Nanobody variants against the thioredoxin domain of MT1366

This site poses a problem of mixed chemistry: a binder has to meet a surface where aliphatic and aromatic side chains sit among charged groups and exposed backbone. The target is the thioredoxin domain of the uncharacterized Mycobacterium tuberculosis protein MT1366, and the binder is a 116-residue nanobody. All structures and binding outcomes here are computed predictions, not laboratory measurements.

Target sequence: NAAASTDADRALSTPSGVTEITEANFEDEVIVRSDEVPVVVLLWSPRSEVCVDLLDTLSGLAAAAKGKWSLASVNVDVAPRVAQIFGVQAVPTVVALAAGQPISSFQGLQPADQLSRWVDSLLS

Starting nanobody: QLQLVESGGGLVQAGGSMRLSCAASGTIKLYSFGWHRQAPGKQRELVAKINLANITYDDSVKGRFTISRDNTKNTVYLQMNSLKVEDTAVYYCAADRYLKGDYAYWGQGTQVTVSS

The predicted pose of the binder on its target:
């Protein structure tokens, strides 16, 4: 069960164009990757409708970005040690990284036009 | 194997400022860092720690000390302001790898002496 159900749930809750972060891939997909392009990390929970909505919106922006920045998701319910590295107090929290360091962040839901401007600011 | 070398210590008058540096032999972006200190007759204590986005300070130095890092220079800093005689200690830089820190790496220390 669990494997098939978990895989299906993960596929449905992890839209194309986003990388699910675990303890195993955190260094490569977040820290090292941020040397190549900005990495936008969404700390979220699938139990929160606000978080799900934000993930959907950011996934669309990431697809439109065509690799100019990368979207990474940290499900705080299953990867709490990764979330702790970011100092997360609440979800959703979004942190942008470049060269292995945070360069911008915000908490909470934002209108799509504000999110678009925010991600564009990471590219300048 | 990451090697750490502290510098910047010395003698300073109370109320003064000093900046310590911790130079690493390689890239530091995969490591968390801490500054520790050991005063004569006391146990070594954590003074400041920097993870990716999470910075913590011992209560005795909050508002006076600032830890920072520069990944492009592979260096971690401790800015110490409003120094007190009680800050006199050997200061050590230490590193642990994020999530996979099987080892702690330590520098040899730098002496900070605060005179009244």
């Amino acid at each position: 069960n669990a494997a098939a159900s978990t895989d299906a749930d993960r596929a449905l809750s992890t839209p194309s164009g986003v990388t699910e972060i675990t303890e195993a891939n955190f260094e490569d997909e977040v820290i090292v990757r941020s040397d190549e392009v900005p990495v936008v990390v969404l700390l979220w929970s699938p139990r929160s409708e606000v978080c799900v909505d934000l993930l959907d919106t950011l996934s669309g922006l990431a697809a439109a970005a065509k690799g100019k920045w990368s979207l990474a998701s940290v499900n705080v319910d299953v990867a709490p040690r990764v979330a702790q590295i970011f100092g997360v107090q609440a979800v959703p929290t979004v942190v942008a990284l470049a060269a292995g360091q945070p360069i911008s962040s915000f908490q909470g839901l934002q209108p799509a036009d504000q999110l678009s401007r925010w991600v564009d600011s990471l590219l300048s | 194997q990451l090697q750490l070398v502290e510098s910047g210590g010395g003698l300073v008058q109370a109320g003064g400022s000093m900046r310590l540096s911790c130079a690493a032999s390689g890239t530091i972006k995969l490591y968390s860092f801490g500054w520790h200190r050991q005063a004569p007759g006391k146990q070594r204590e954590l003074v400041a720690k920097i993870n990716l986005a999470n910075i913590t300070y011992d209560d005795s130095v909050k508002g006076r000390f600032t830890i920072s890092r520069d990944n492009t220079k592979n260096t971690v800093y401790l800015q110490m302001n409003s120094l007190k005689v009680e800050d006199t200690a050997v200061y050590y830089c230490a590193a642990d790898r994020y999530l996979k820190g099987d080892y702690a790496y330590w520098g040899q220390g730098t002496q900070v002496t605060v005179s009244s």

Numbering runs sequentially along each chain, not by an antibody scheme. Each candidate makes one replacement in the best design so far and is compared with that design.

1. Introducing N51A into CDR2 raises the binder's predicted affinity. Asn51 only grazes target Ile85, whereas alanine packs against it, and binder Asn54 gains a backbone hydrogen bond to the same residue. A nonpolar side chain probably suits this neighbour better than an amide does. N51A is carried forward.

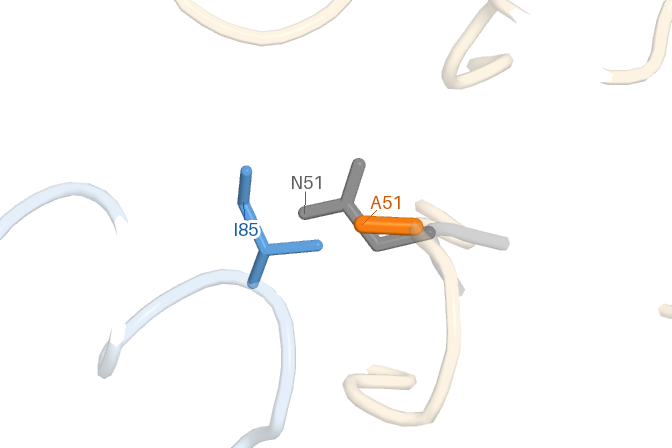
N51A beside target Ile85, with the old side chain in gray, the new one in orange and the target in blue. Here and below, any dashes link polar atoms that lie close in one sampled model; some don't hold up in repeat predictions, and the text doesn't count them.

2. The model suggests that L99Q, in CDR3, severely hinders recognition of the target. Leu99 lies against target Glu23, Phe26, Arg81 and Ile85, and its backbone hydrogen-bonds to Arg81. The glutamine variant cannot be placed reliably, so lost hydrophobic packing is only an inferred cause. Leucine stays.

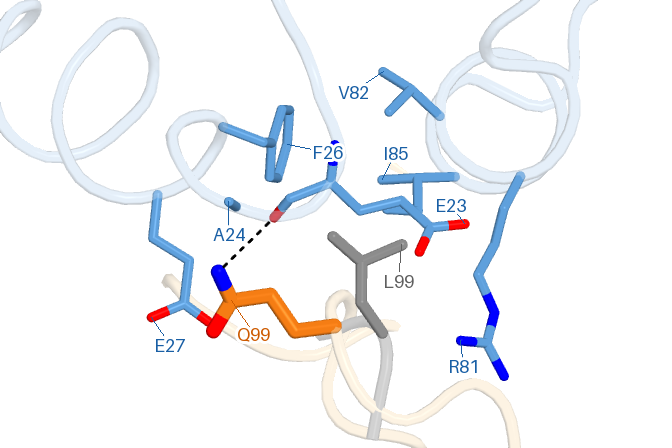
L99Q with target Glu23, Phe26, Arg81 and Ile85.

3. Predicted binding after L30F, in CDR1, is better than that of the best design so far. The ring keeps leucine's contacts with target Glu27 and Ile31 and also reaches Val32. Binder Leu52 adds packing on target Phe26 and a backbone hydrogen bond to Ile85, while binder Asn71 adds one to target Gln101. Wider nonpolar coverage plausibly explains the gain, and L30F is kept.

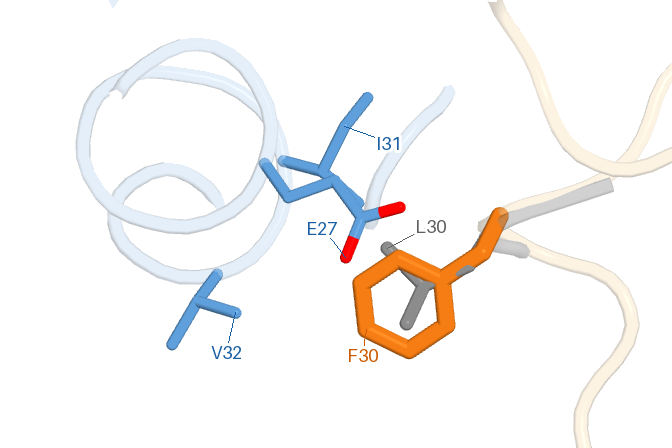
L30F with target Glu27, Ile31 and Val32.

4. In CDR2, A53H neither helps nor hurts computed binding. Histidine keeps alanine's contacts with target Ile85 and Phe86, hydrogen-bonds to the Phe86 backbone and reaches Val95 and Pro102. Meanwhile, binder Leu52 loses its backbone bond to target Ile85. The extra contacts bring no net benefit, so Ala53 stays.

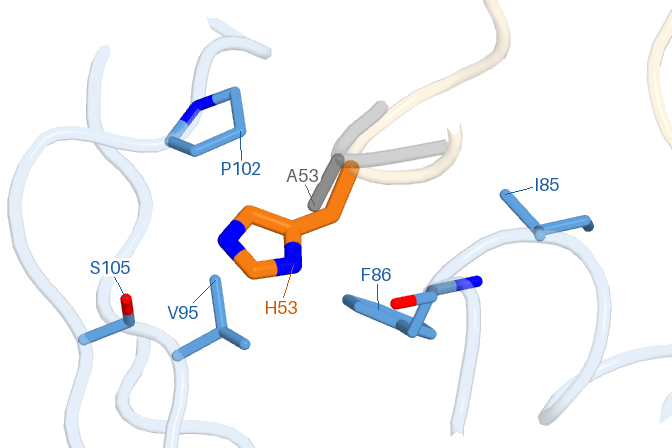
A53H with target Ile85, Phe86, Val95 and Pro102.

5. Per the model, L52F in CDR2 probably lowers affinity. Leu52 sits among target Phe26, Ile31, Ile85, Phe86 and Leu97. Phenylalanine trades Ile31 for Pro102 and loses the backbone bond to Ile85. Binder Ala51 and Ala53 also lose their packing, and Asn71 a hydrogen bond, suggesting that the ring displaces the loop. Leucine is retained.

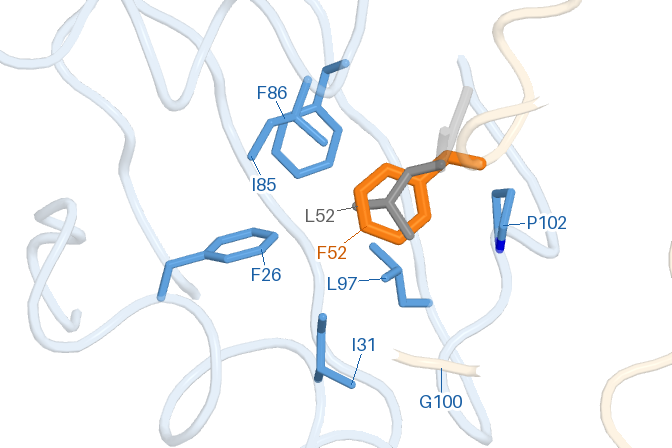
L52F among target Phe26, Ile31, Ile85, Phe86, Leu97 and Pro102.

6. Introducing Y98F into CDR3 leaves predicted affinity about the same. Both rings rest on target Phe26 and Ile85, so the hydroxyl appears dispensable. Tyr98 stays.

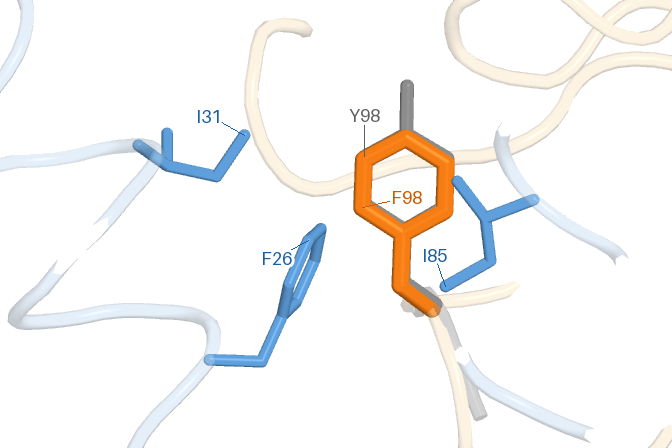
Y98F with target Phe26, Ile31 and Ile85.

7. The model suggests that Y98E greatly hinders recognition. Tyrosine's packing on target Phe26 and Ile85 gives way to a backbone hydrogen bond to Arg81, and CDR2 loses contacts with target Gln84 and Ile85. A carboxylate is probably a poor substitute for a ring on this nonpolar patch, and the candidate is dropped.

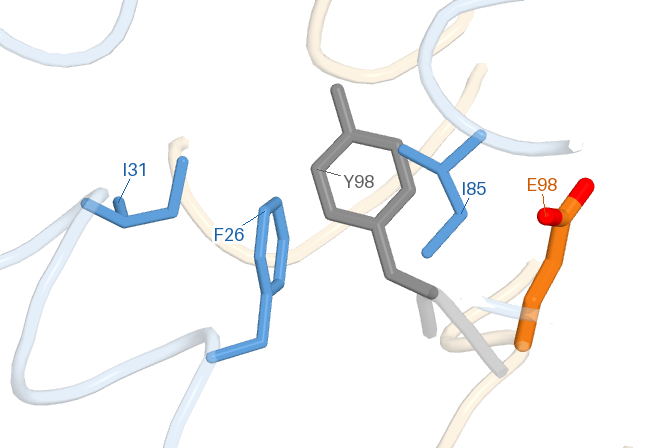
Y98E with target Phe26, Ile31 and Ile85.

8. Modelled binding after N54L, in CDR2, is on par with that of the best design so far. Leucine still touches target Gly87, and a backbone bond to Ile85 replaces asparagine's hydrogen bond to the Gln84 backbone. Binder Leu52 and Leu99 lose some packing without evident net cost. Asn54 remains.

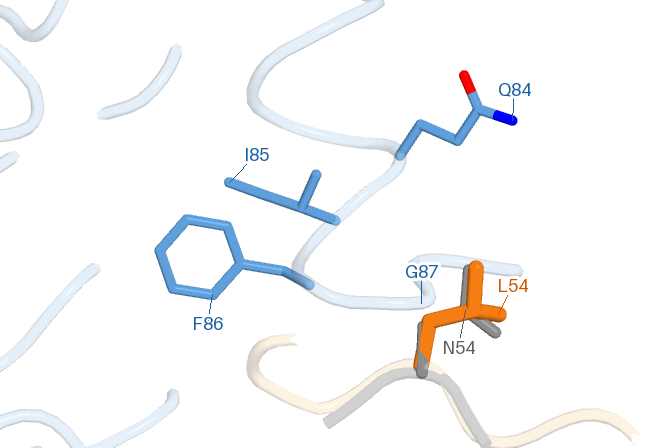
N54L with target Gln84, Ile85, Phe86 and Gly87.

9. Evaluated again, now with Phe30 present, L99Q badly hurts predicted binding. Glutamine keeps the backbone bond to target Arg81 and hydrogen-bonds to the Glu23 backbone, but loses leucine's packing on Glu23, Phe26, Arg81, Val82 and Ile85. CDR2 contacts also rearrange. The new polar bond apparently cannot repay the lost packing, so leucine stays.

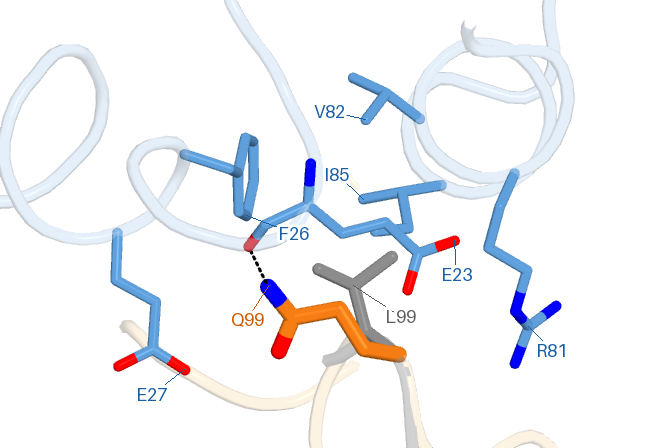
L99Q with target Glu23, Phe26, Arg81, Val82 and Ile85.

10. Per the model, F30Y probably does not alter affinity. Either ring covers target Glu27, Ile31 and Val32, and the hydroxyl gains no hydrogen bond to the target. Phe30 is retained.

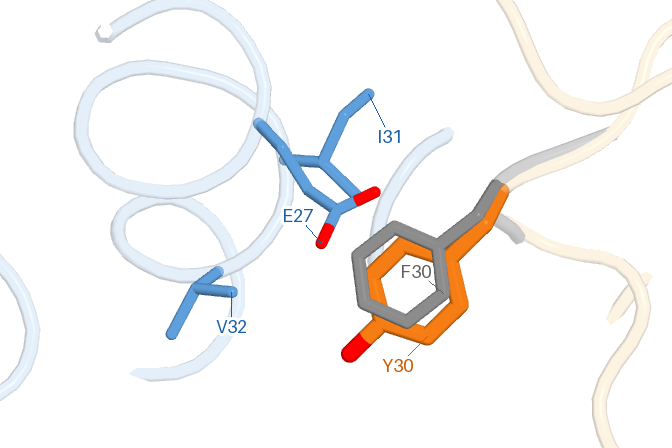
F30Y with target Glu27, Ile31 and Val32.

11. Introducing D96A into CDR3 raises predicted affinity. Neither residue makes lasting contact with the target, so the contacts do not explain the result. Removing a negative charge might ease the approach to an acidic surface or change the loop's preferred shape, but both ideas are conjecture. D96A is carried forward.

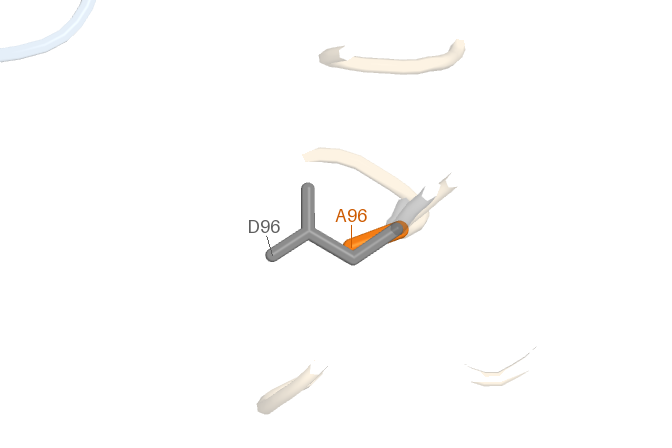
D96A, with no target residue close enough to be drawn.

12. The model suggests that A53K has little effect on recognition. Alanine touches target Phe86, while lysine also reaches Val95 and Pro102 and makes a backbone bond to Ile85. As with histidine, covering this extra surface seems to add little, and Ala53 stays.

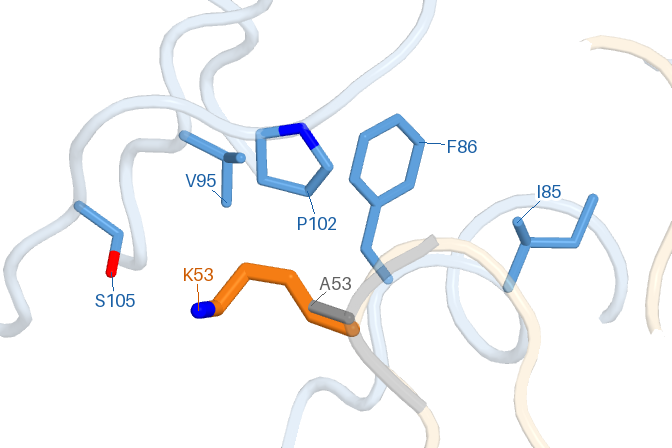
A53K with target Ile85, Phe86, Val95 and Pro102.

13. Computed binding after L52W is far worse than that of the best design so far. Tryptophan still packs against target Ile85 and Phe86, but leaves Phe26, Ile31 and Leu97 for Val95 and Pro102 and loses the backbone bond. Binder Tyr98 picks up target Ile31 without rescuing the candidate. The indole is probably too bulky for this space, and Leu52 remains.

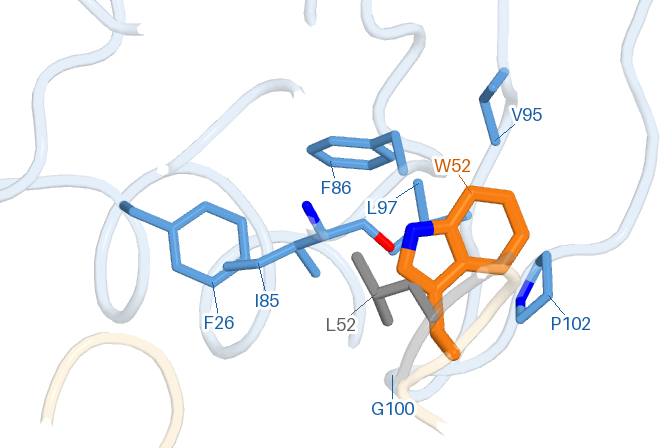
L52W with target Phe26, Ile85, Phe86, Val95, Leu97 and Pro102.

14. A51M neither helps nor hurts modelled binding. Methionine lies against target Ile85 as alanine does, although binder Leu52 loses its backbone bond there. Nonpolar contact may therefore matter more than small size at position 51. Alanine stays.

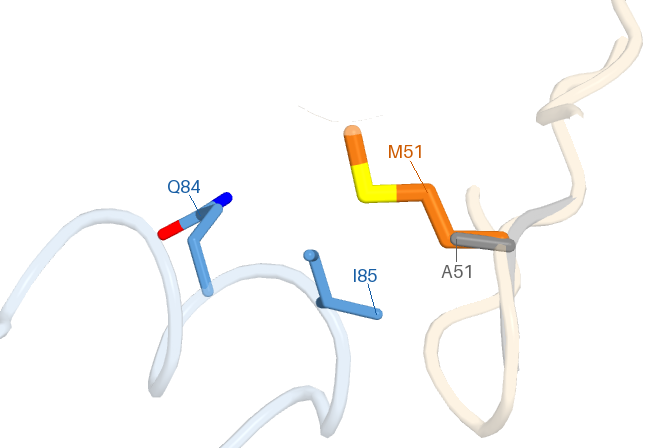
A51M with target Gln84 and Ile85.

15. Per the model, L52Y probably lowers affinity sharply. Like phenylalanine, tyrosine exchanges target Ile31 for Pro102 and loses the backbone bond to Ile85. Binder Ala53 comes off target Phe86, while binder Tyr98 picks up target Ile31. A hydroxyl in nonpolar surroundings may add to the ring's poor fit. The candidate is set aside.

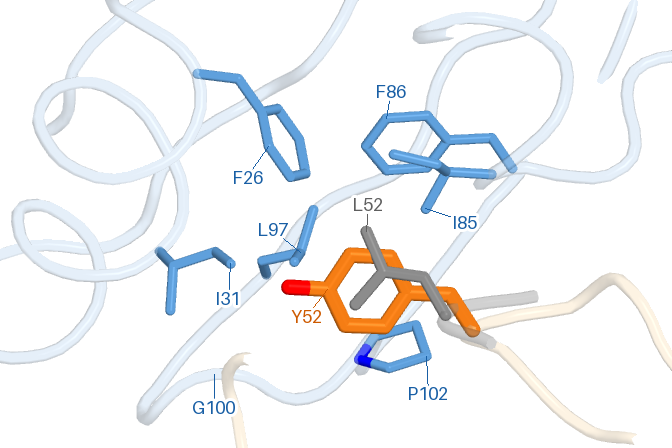
L52Y among target Phe26, Ile31, Ile85, Phe86, Leu97 and Pro102.

16. Introducing A53G keeps predicted affinity about level. Glycine gives up alanine's packing on target Phe86 and makes a backbone bond to Ile85, which suggests that no side chain is needed here. Ala53 is retained.

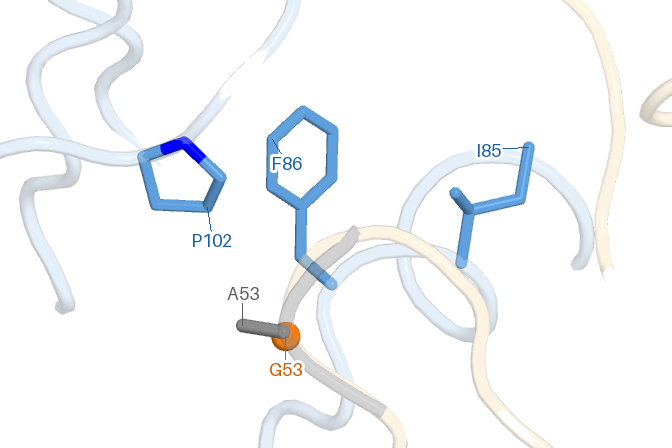
A53G with target Ile85, Phe86 and Pro102.

17. The model suggests that L52D severely hinders recognition. No dependable complex emerges, so the new contacts are unknown. In leucine's place, aspartate would bury a charge among target Phe26, Ile31, Ile85, Phe86 and Leu97, which is likely to be costly. Leucine stays.

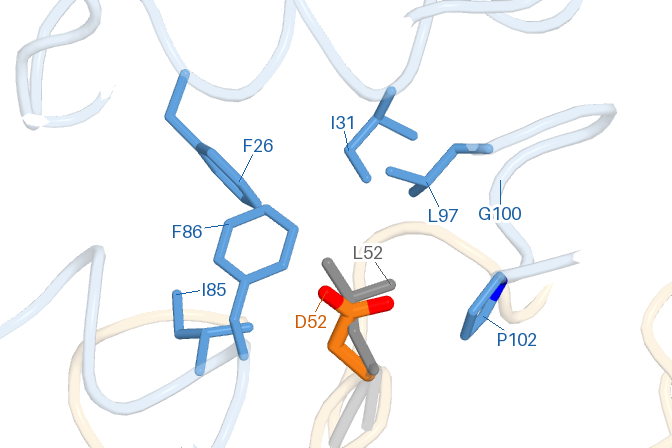
L52D laid onto the earlier design's pose, with target Phe26, Ile31, Ile85, Phe86 and Leu97.

18. Predicted binding after K29A, in CDR1, is on par with that of the best design so far. Lys29 rests on target Ile31 and forms a salt bridge with Asp35, whereas alanine only brushes Ile31 and Gly100. The bridge seems to contribute little net binding, as is common for ion pairs exposed to water. Lys29 remains.

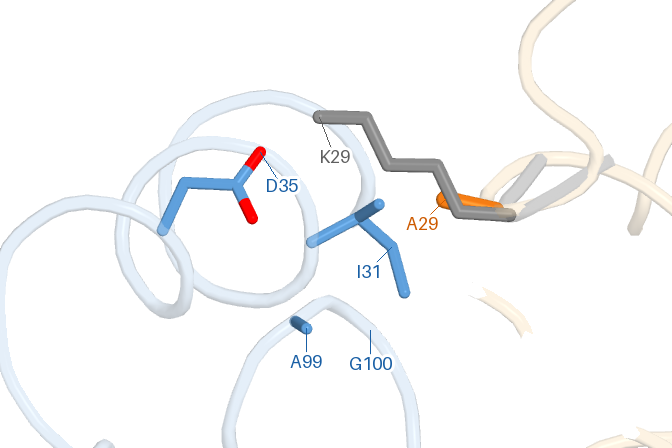
K29A with target Ile31, Asp35, Ala99 and Gly100.

19. At the same position, K29D greatly hurts computed binding. The model finds no convincing placement for this variant. Since alanine is tolerated, losing lysine's contacts with target Ile31 and Asp35 is unlikely to be the whole cause, and repulsion from Asp35 is a plausible explanation. The replacement is not kept.

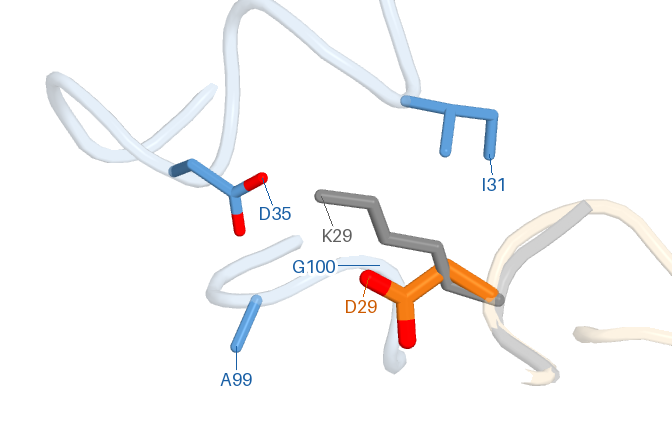
K29D laid onto the earlier design's pose, with target Ile31, Asp35, Ala99 and Gly100.

The best design overall combines L30F, N51A and D96A. It ranks far above the starting nanobody in predicted binding, and its interface is modelled with confidence.

Final nanobody: QLQLVESGGGLVQAGGSMRLSCAASGTIKFYSFGWHRQAPGKQRELVAKIALANITYDDSVKGRFTISRDNTKNTVYLQMNSLKVEDTAVYYCAAARYLKGDYAYWGQGTQVTVSS

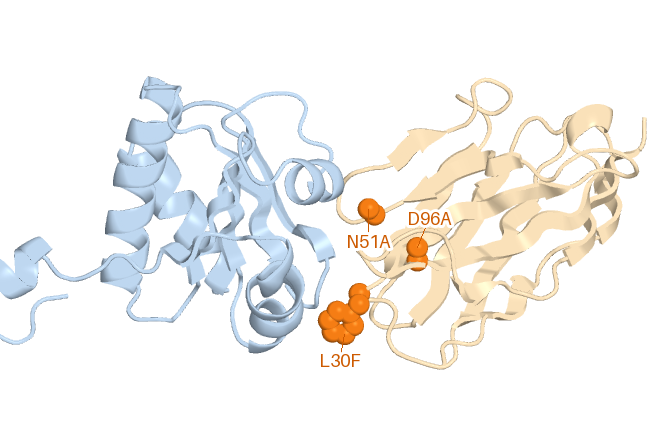
The final complex, with the target in pale blue, the binder in pale orange and the side chains that differ from the start as orange spheres.

The predictions favor a binder that covers the hydrophobic patch around target Phe26, Ile31, Ile85 and Phe86 with well-fitted nonpolar side chains. Binder positions 52, 98 and 99 appear to carry the interface. Leucine is preferred at 52 and 99, and either tyrosine or phenylalanine serves at 98. Around that core, the model favors an aromatic ring at 30 that reaches target Val32, alanine or methionine at 51 against target Ile85, and alanine over aspartate at 96. Binder position 53 tolerates varied side chains, 54 accepts asparagine or leucine, and 29 accepts lysine or alanine.

The same predictions argue against aromatic bulk at binder position 52, a polar amide at 99, and negative charge either on the hydrophobic patch at 52 and 98 or at 29, opposite target Asp35.